Scientist: What surface of the target, a DUF2622 domain-containing protein from Paraburkholderia, does this nanobody cover? Here are the starting sequences, each numbered sequentially rather than by an antibody scheme.

Target: MSRFITRVELYGTPSRQDYDNLHAAMEVRGFARTIRGDNGTVYKLPTATYYGEGLLTPEQVRQQAANAAFSVWNSCAVFTCEAMDSSWSGLELA

Starting binder: QVQLVESGGGLVQAEGSLRLSCLVSGDASFNGVVGWYRQAPGKQREFVARILSSGRINYADSVRGRFTISKDNSKKTLYLQMGSLQPEDTAVYYCRLQLLTSYWGQGTQVTVSS

Here is the predicted structure of the unmutated complex.
């Protein structure tokens, strides 16, 4: 099972509602705005940063995320990286 | 390997209740979208209810107010409390774990007699 981190940026002057719509679109496709640490604690990822798991390639994950983003905003960047390991600090508890 | 096993189906009279359970086992996060779908004979599988990763819950219009979805993260178990059952609710009920890849259970039969 591969793990992925995806970041979406909406260009121009998106509102909070536009980002809320993005989050909803990503969520229904299996992207999560949270990440679980080794001890089971769940943390919030930075804004428009998503965790996903699946049996697919980074290109396939990026395309799914792009489809979600385009459904709510037509000028965006999408970056997906397959994570072999992850580390973080300063994240809020979910 | 990820396995989903449904239980709690059976035969019930109209206006009756049933509680379905789905145990998720194997090497997968239970933090994805979890939900219930159903398939009546000769029909396409249809959405019933889901819990999004945010905790937000969606119901199909046909079950809103009668069914309640819930989960227990510590037990990796998804539930569906079905009330006010009607013959039209007769179907095989499937649980689903939706990460970027979807996983399905084998289903449990629910039969509602008039």
């Amino acid at each position: 099972m591969s793990r992925f981190i995806t970041r979406v940026e909406l260009y121009g002057t998106p509102s909070r509602q536009d980002y809320d719509n993005l989050h909803a679109a990503m969520e229904v496709r299996g992207f999560a705005r949270t990440i679980r640490g080794d001890n089971g604690t769940v943390y919030k990822l930075p804004t428009a940063t998503y965790y996903g798991e699946g049996l697919l390639t980074p290109e396939q994950v990026r395309q799914q995320a792009a489809n979600a983003a385009f459904s709510v905003w037509n000028s965006c960047a999408v970056f997906t990286c397959e994570a072999m390991d992850s580390s973080w600090s300063g994240l809020e508890l979910a | 390997q990820v396995q989903l096993v449904e239980s709690g189906g059976g035969l019930v009279q109209a206006e009756g209740s049933l509680r379905l359970s789905c145990l998720v086992s194997g090497d997968a996060s239970f933090n994805g979208v979890v939900g219930w779908y159903r398939q009546a004979p000769g029909k396409q599988r249809e959405f019933v209810a889901r819990i999004l990763s945010s905790g937000r819950i969606n119901y199909a219009d046909s079950v809103r107010g009668r069914f309640t979805i819930s989960k227990d993260n510590s037990k990796k178990t998804l539930y569906l409390q079905m009330g006010s059952l009607q013959p039209e609710d007769t179907a095989v009920y499937y649980c689903r774990l939706q990460l970027l890849t979807s996983y399905w259970g084998q289903g449990t039969q629910v039969t509602v007699s008039s």

Colleague: It covers the end of a helix at target E27 and V28, the following G30 to A32 loop, a strand around E53 leading into L55 and L56, and the N-terminus. All structures and outcomes here come from prediction, and real binding may differ.

Scientist: I can only afford substitutions that improve binding. Does L100->Y in the binder qualify?

Colleague: It doesn't; predicted binding drops sharply. L100, in CDR3, nestles among target G30, F31, G52, E53, L56 and V61 and forms a backbone-to-backbone hydrogen bond with E53. With tyrosine, no reliable bound arrangement emerges. A rigid ring with a polar tip may not fit this largely nonpolar pocket.

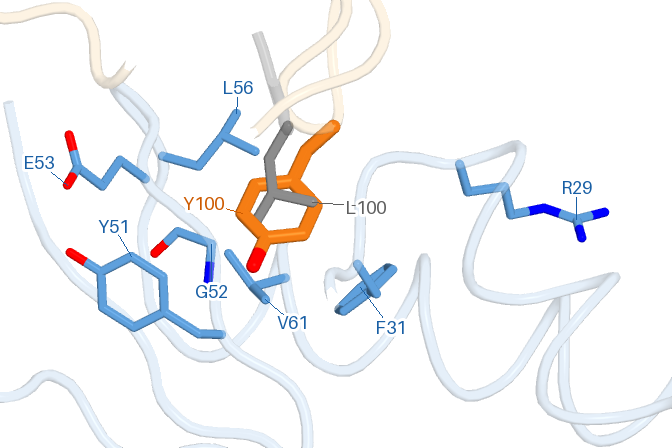
L100->Y beside target F31, E53, L56 and V61, with the old side chain gray, the new one orange and target residues blue. In every panel, a dashed line is a polar contact in that particular model; a bond that most other predictions lack is treated as absent in the text.

Scientist: With N31->S + L52->K + L99->V, does the binder become less sticky?

Colleague: Yes, it is predicted to be less sticky. Binder S31 in CDR1 gains contact with target Y51, while K52 in CDR2 and V99 in CDR3 keep their predecessors' partners, target E27 and E53. Binder D27, S29 and N73 even add polar bonds to target R3, E53 and R36. These contacts don't explain the decline, and no single substitution can be blamed.

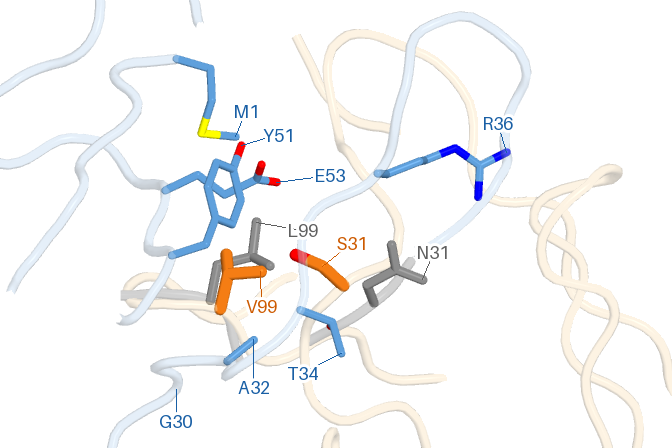
L99->V and N31->S near target M1, A32, Y51 and E53.

Scientist: Does L52->V + S53->G + L100->Q retain less affinity than the current lead?

Colleague: Yes, far less by prediction, and the binder finds no convincing placement. Glycine removes the binder S53 side chain, which hydrogen-bonds to target E27 in an interaction alongside its contact with A32. Valine shortens the neighboring leucine, and glutamine offers a polar amide to the pocket L100 fills. Any of these could contribute.

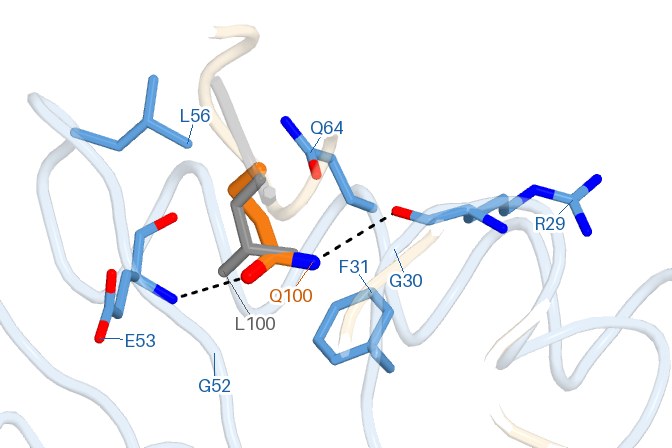
L100->Q among target G30, F31, E53 and L56.

Scientist: After A28->V + N31->S + T101->D, does the binder hold on more or less avidly?

Colleague: More avidly, the predictions suggest, so this becomes the current lead. Binder D101 in CDR3 keeps threonine's hydrogen bond to the target L55 backbone and adds contact with G54. In CDR1, V28 only grazes target M1 and E53, as alanine does, S31 now brushes A32 and Y51, and S29 gains a hydrogen bond to E53. This trial alone can't divide the credit.

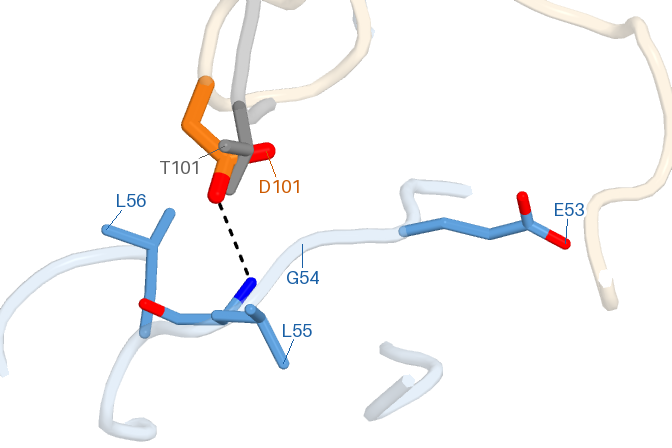
T101->D beside target E53, G54, L55 and L56.

Scientist: If L100->F were built, would it beat the current lead?

Colleague: Probably not; it is predicted to fall far short. Phenylalanine keeps leucine's contacts and also reaches target F4 and G54. However, binder D101 loses its hold on G54 and L55, and binder Q98 loses a hydrogen bond to the target V28 backbone. I infer that the ring displaces the surrounding loop. Since tyrosine also fares badly, shape seems to matter here as well as hydrophobicity.

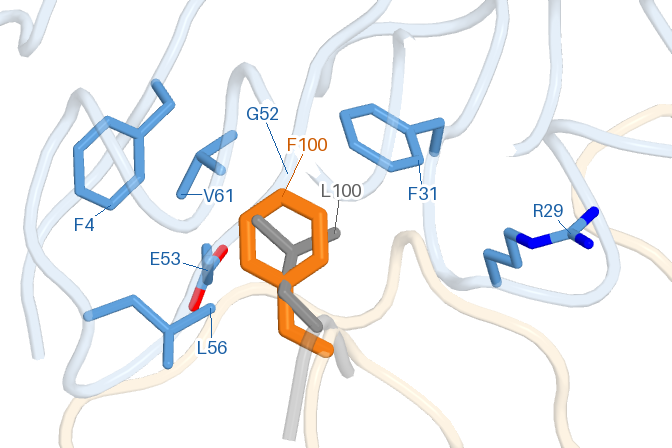
L100->F among target F4, F31, E53, L56 and V61.

Scientist: Would reverting with D101->T earn a place in my budget?

Colleague: It wouldn't; computed binding goes down. Threonine still hydrogen-bonds to the target L55 backbone, but the G54 contact disappears, and binder L99 leaves target M1. This isolates aspartate as helpful in the current lead, perhaps because its carboxylate, a good acceptor for backbone amides, seats CDR3 more snugly.

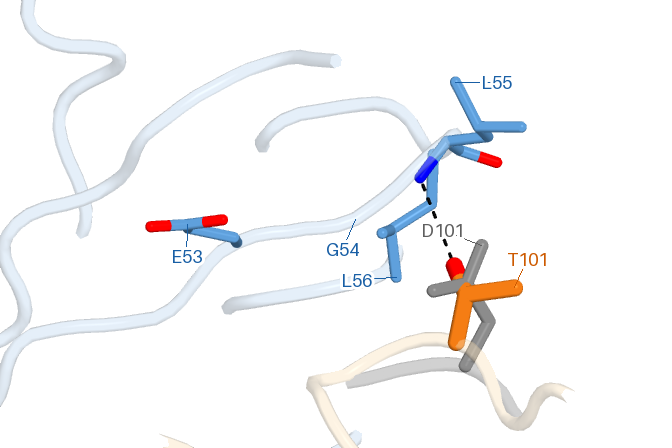
D101->T next to target G54, L55 and L56.

Scientist: Does S54->T make the binder less sticky?

Colleague: Yes, less sticky in the model. Binder S54 in CDR2 hydrogen-bonds to target E27 through both backbone and side chain. Threonine keeps both bonds and presses against E27, but binder S53 loses contact with target A32, while L100 gains F4. The extra methyl may nudge a closely fitted loop out of position.

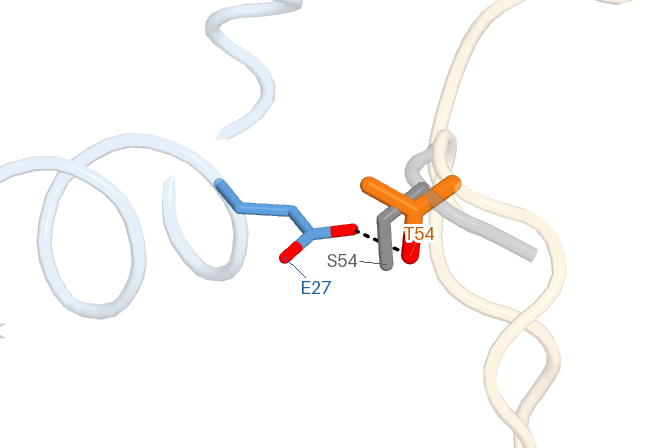
S54->T beside target E27.

Scientist: Does D27->W in the binder leave it with less affinity than the current lead?

Colleague: No, predicted affinity is about the same, and we keep aspartate. That CDR1 residue forms a salt bridge with target R3, whereas tryptophan finds no lasting partner. Binder S29 also loses a backbone hydrogen bond to target E53, while binder F30 and R50 gain contacts with target R36 and V28. Either those compensate or the salt bridge is worth little.

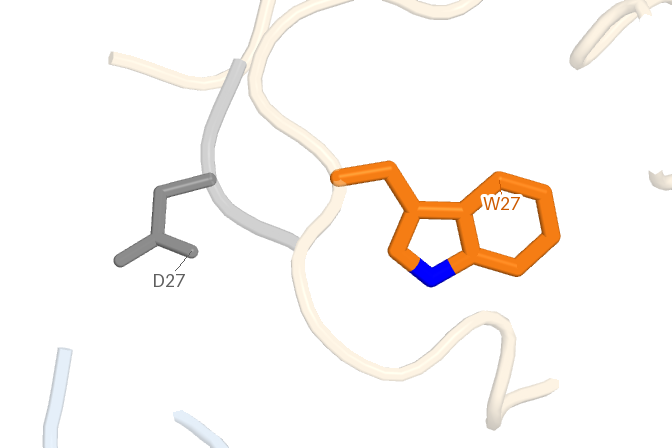
D27->W, with the old binder laid onto the new pose and no target residue near enough to draw.

Scientist: Is binding more or less avid after Y103->M?

Colleague: Less avid, going by the prediction. Both side chains, at the end of CDR3, lie against target M1, but with methionine, binder D101 loses its contact with target G54. The broad, rigid ring may brace this part of the loop better than a flexible chain does.

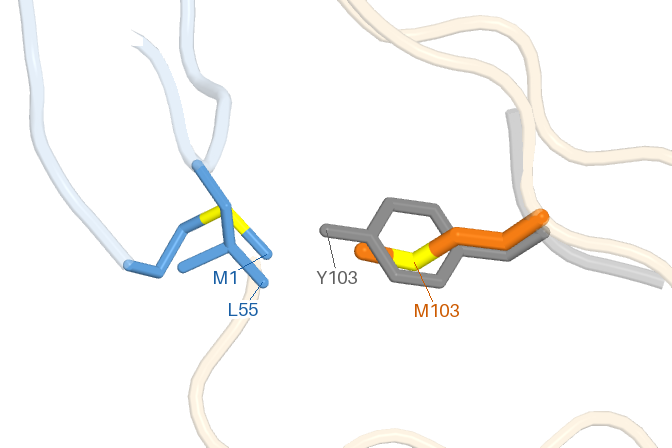
Y103->M near target M1 and L55.

Scientist: Would an L52->N variant outdo the current lead?

Colleague: Probably not; it is expected to bind more weakly. Asparagine still rests against target E27, though binder Q98 loses its bond to target V28 and L100 picks up F4. Leucine may suit the nonpolar stem of that glutamate better. A position next to a charged residue need not favor a polar side chain.

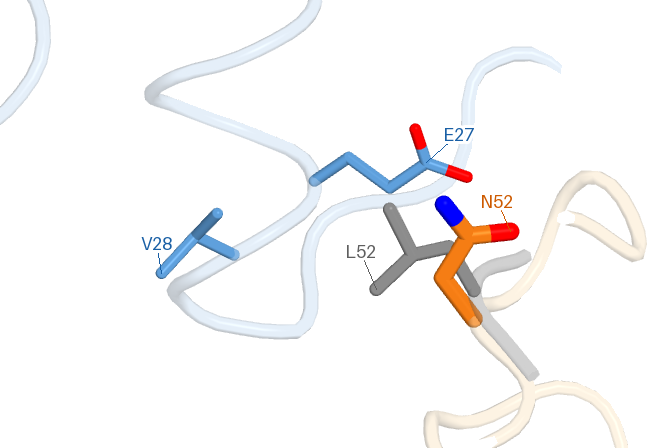
L52->N beside target E27 and V28.

Scientist: Does V34->A qualify as an improvement worth paying for?

Colleague: It qualifies; predicted binding goes up, and this is now the current lead. Neither valine nor alanine at this CDR1 position makes sustained contact with the target, so the contacts offer no explanation. A smaller side chain might let the binder's loops settle differently, but that is conjecture.

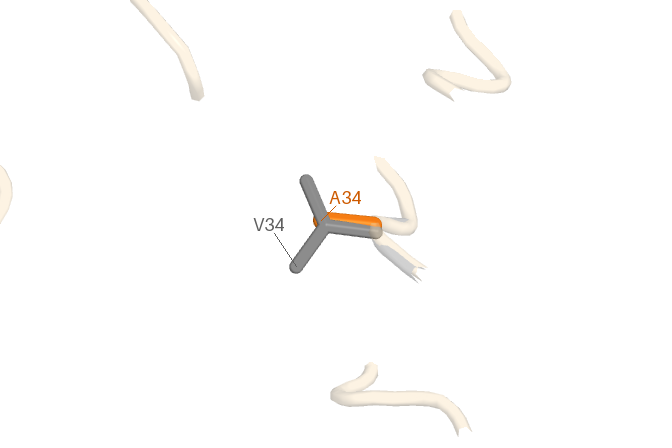
V34->A, with no target residue close enough to show.

Scientist: And with V33->S next door, is the binder less sticky?

Colleague: Yes, its predicted grip weakens. Binder V33 lightly touches target E27 and G30, while serine brushes only E27. Binder Q98 again loses its bond to target V28, and L100 gains F4. Valine may be a useful nonpolar filler between the CDR2 and CDR3 contact patches.

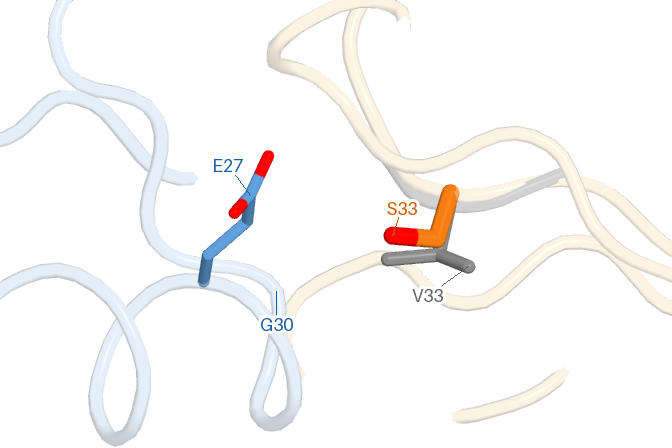
V33->S near target E27 and G30.

Scientist: Does N58->E retain less affinity than the current lead?

Colleague: No, the computed affinity is essentially unchanged, so asparagine stays. Neither side chain at this CDR2 position engages the target consistently, and the added negative charge presumably sits too far away to matter.

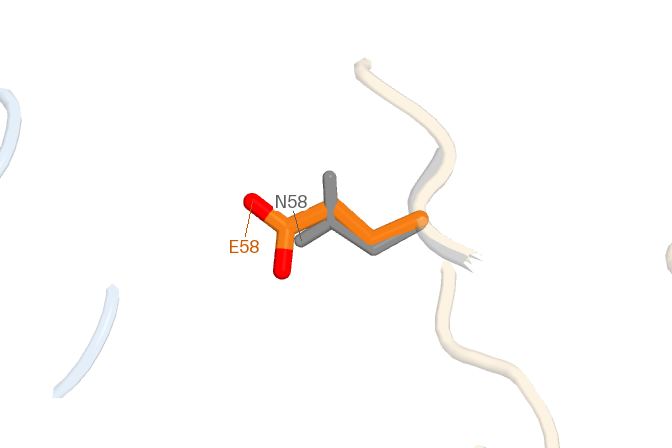
N58->E, with no target residue within drawing range.

Scientist: After S54->R, does the binder bind more or less avidly?

Colleague: Much less avidly, the model suggests. Arginine keeps the backbone hydrogen bond to target E27 but loses the one from serine's hydroxyl, and it lies against target R33, bringing positive charges together. Binder Q98 also loses its bond to target V28. Lost hydrogen bonding, bulk and repulsion could all contribute.

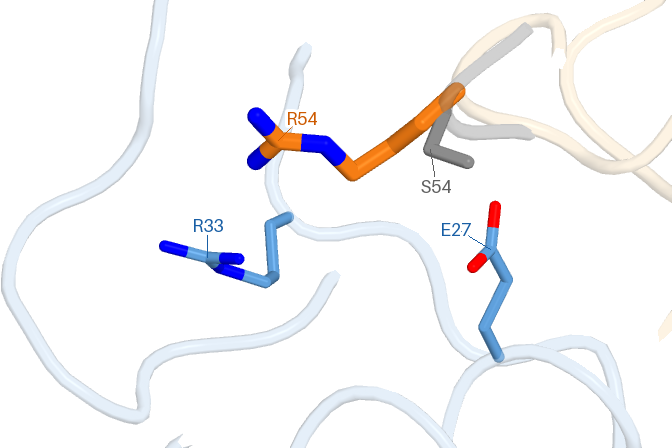
S54->R near target E27 and R33.

Scientist: Suppose S102->P were built. Would it beat the current lead?

Colleague: Most likely, yes; predicted binding improves, making it the current lead. Neither serine nor proline here has a steady target partner. Proline restricts the backbone and may hold CDR3 in a favorable shape. Binder L100 gains target F4 and Q98 loses its bond to target V28, but weaker variants show the same exchange, so it can't by itself explain either result.

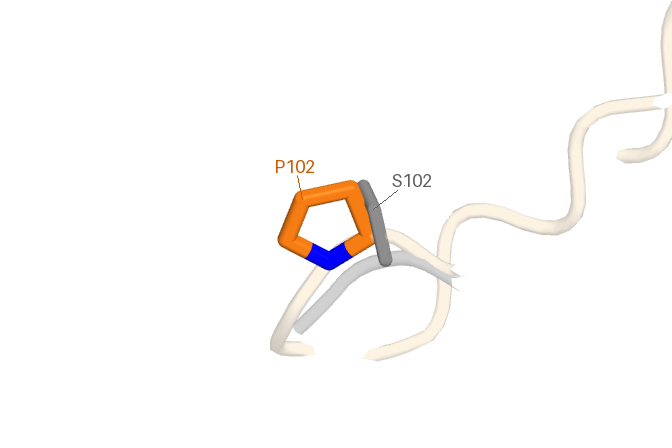
S102->P, with no target residue near enough to appear.

Scientist: Does F30->G + S54->A + L99->V merit any of my budget?

Colleague: It doesn't; expected binding falls steeply. Binder A54 keeps only the backbone hydrogen bond to target E27, and V99 keeps target E53 but no longer reaches M1. Binder F30 in CDR1 only skims E53, and glycine skims E53 and R36, though it may loosen the loop. The lost hydroxyl and shortened leucine are plausible costs, but their effects can't be separated.

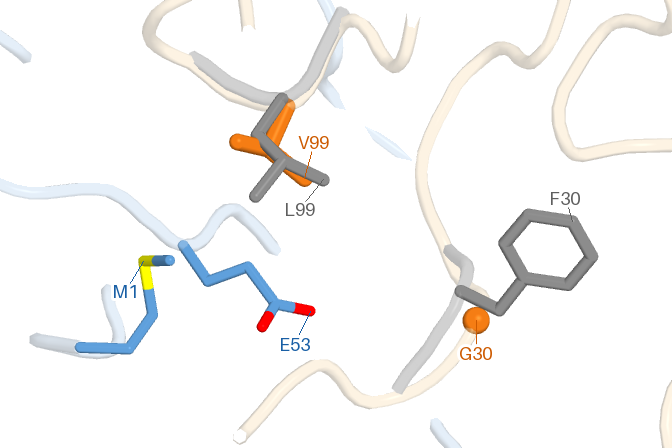
L99->V and F30->G near target M1 and E53.

Scientist: If S54->R goes into the current lead, now carrying P102, does it become less sticky?

Colleague: Yes, far less sticky by prediction. This time arginine forms a salt bridge with target E27, yet it remains close to target R33. Binder S53 loses target A32, and L100 loses G30. A salt bridge apparently can't make up for replacing serine. Since uncharged threonine also falls short, I suspect that fit matters in addition to charge.

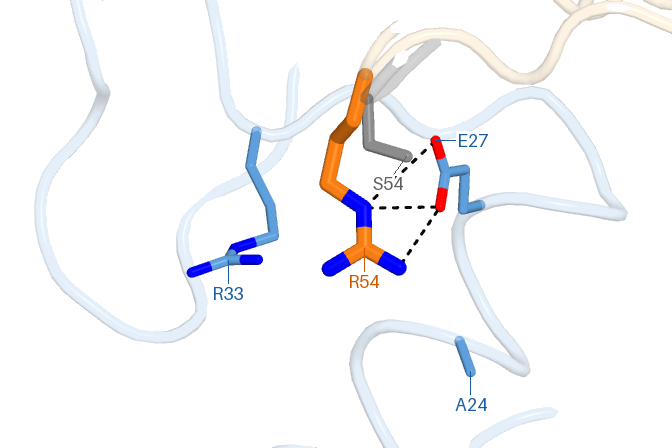
S54->R among target A24, E27 and R33.

Scientist: Which design comes out best overall?

Colleague: The one carrying A28->V + N31->S + V34->A + T101->D + S102->P. It is predicted to bind far better than the start, with a confidently modelled interface.

Final binder: QVQLVESGGGLVQAEGSLRLSCLVSGDVSFSGVAGWYRQAPGKQREFVARILSSGRINYADSVRGRFTISKDNSKKTLYLQMGSLQPEDTAVYYCRLQLLDPYWGQGTQVTVSS

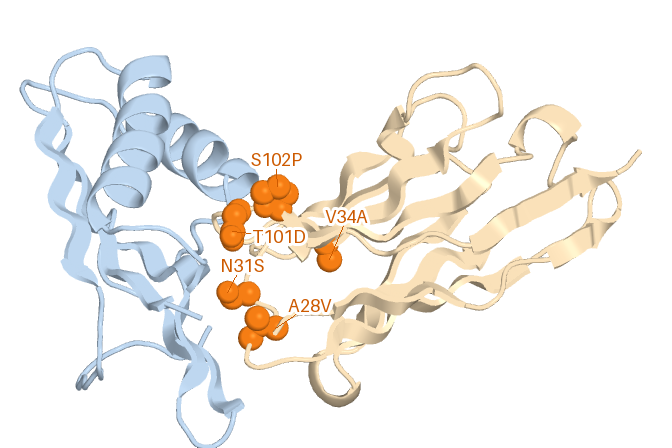
The whole final complex, with the target pale blue, the binder pale orange and side chains that differ from the start as orange spheres.

Scientist: So what does this target want from a binder?

Colleague: The predictions favor two anchors. One is leucine at binder position 100, filling the pocket around target F4, F31, L56 and V61 while its backbone pairs with E53. Aspartate at 101 supports it against target G54 and L55. The other is CDR2 around target E27, with small hydroxyl side chains at 53 and 54 for hydrogen bonding and leucine at 52 for packing.

Around these, the favored design covers target M1 with binder V2, V28, L99 and Y103, bonds S29 to target E53 and rests S31 on target Y51. Valine at 33 is preferred to serine. Alanine at 34 and proline at 102 help predicted binding without steady target contact, perhaps by shaping the loops.

The predictions argue against aromatic rings at 100, bulkier residues at 54, especially arginine beside target R33, asparagine at 52 and methionine at 103. An added contact or salt bridge seems to be worth little if it unsettles the anchors.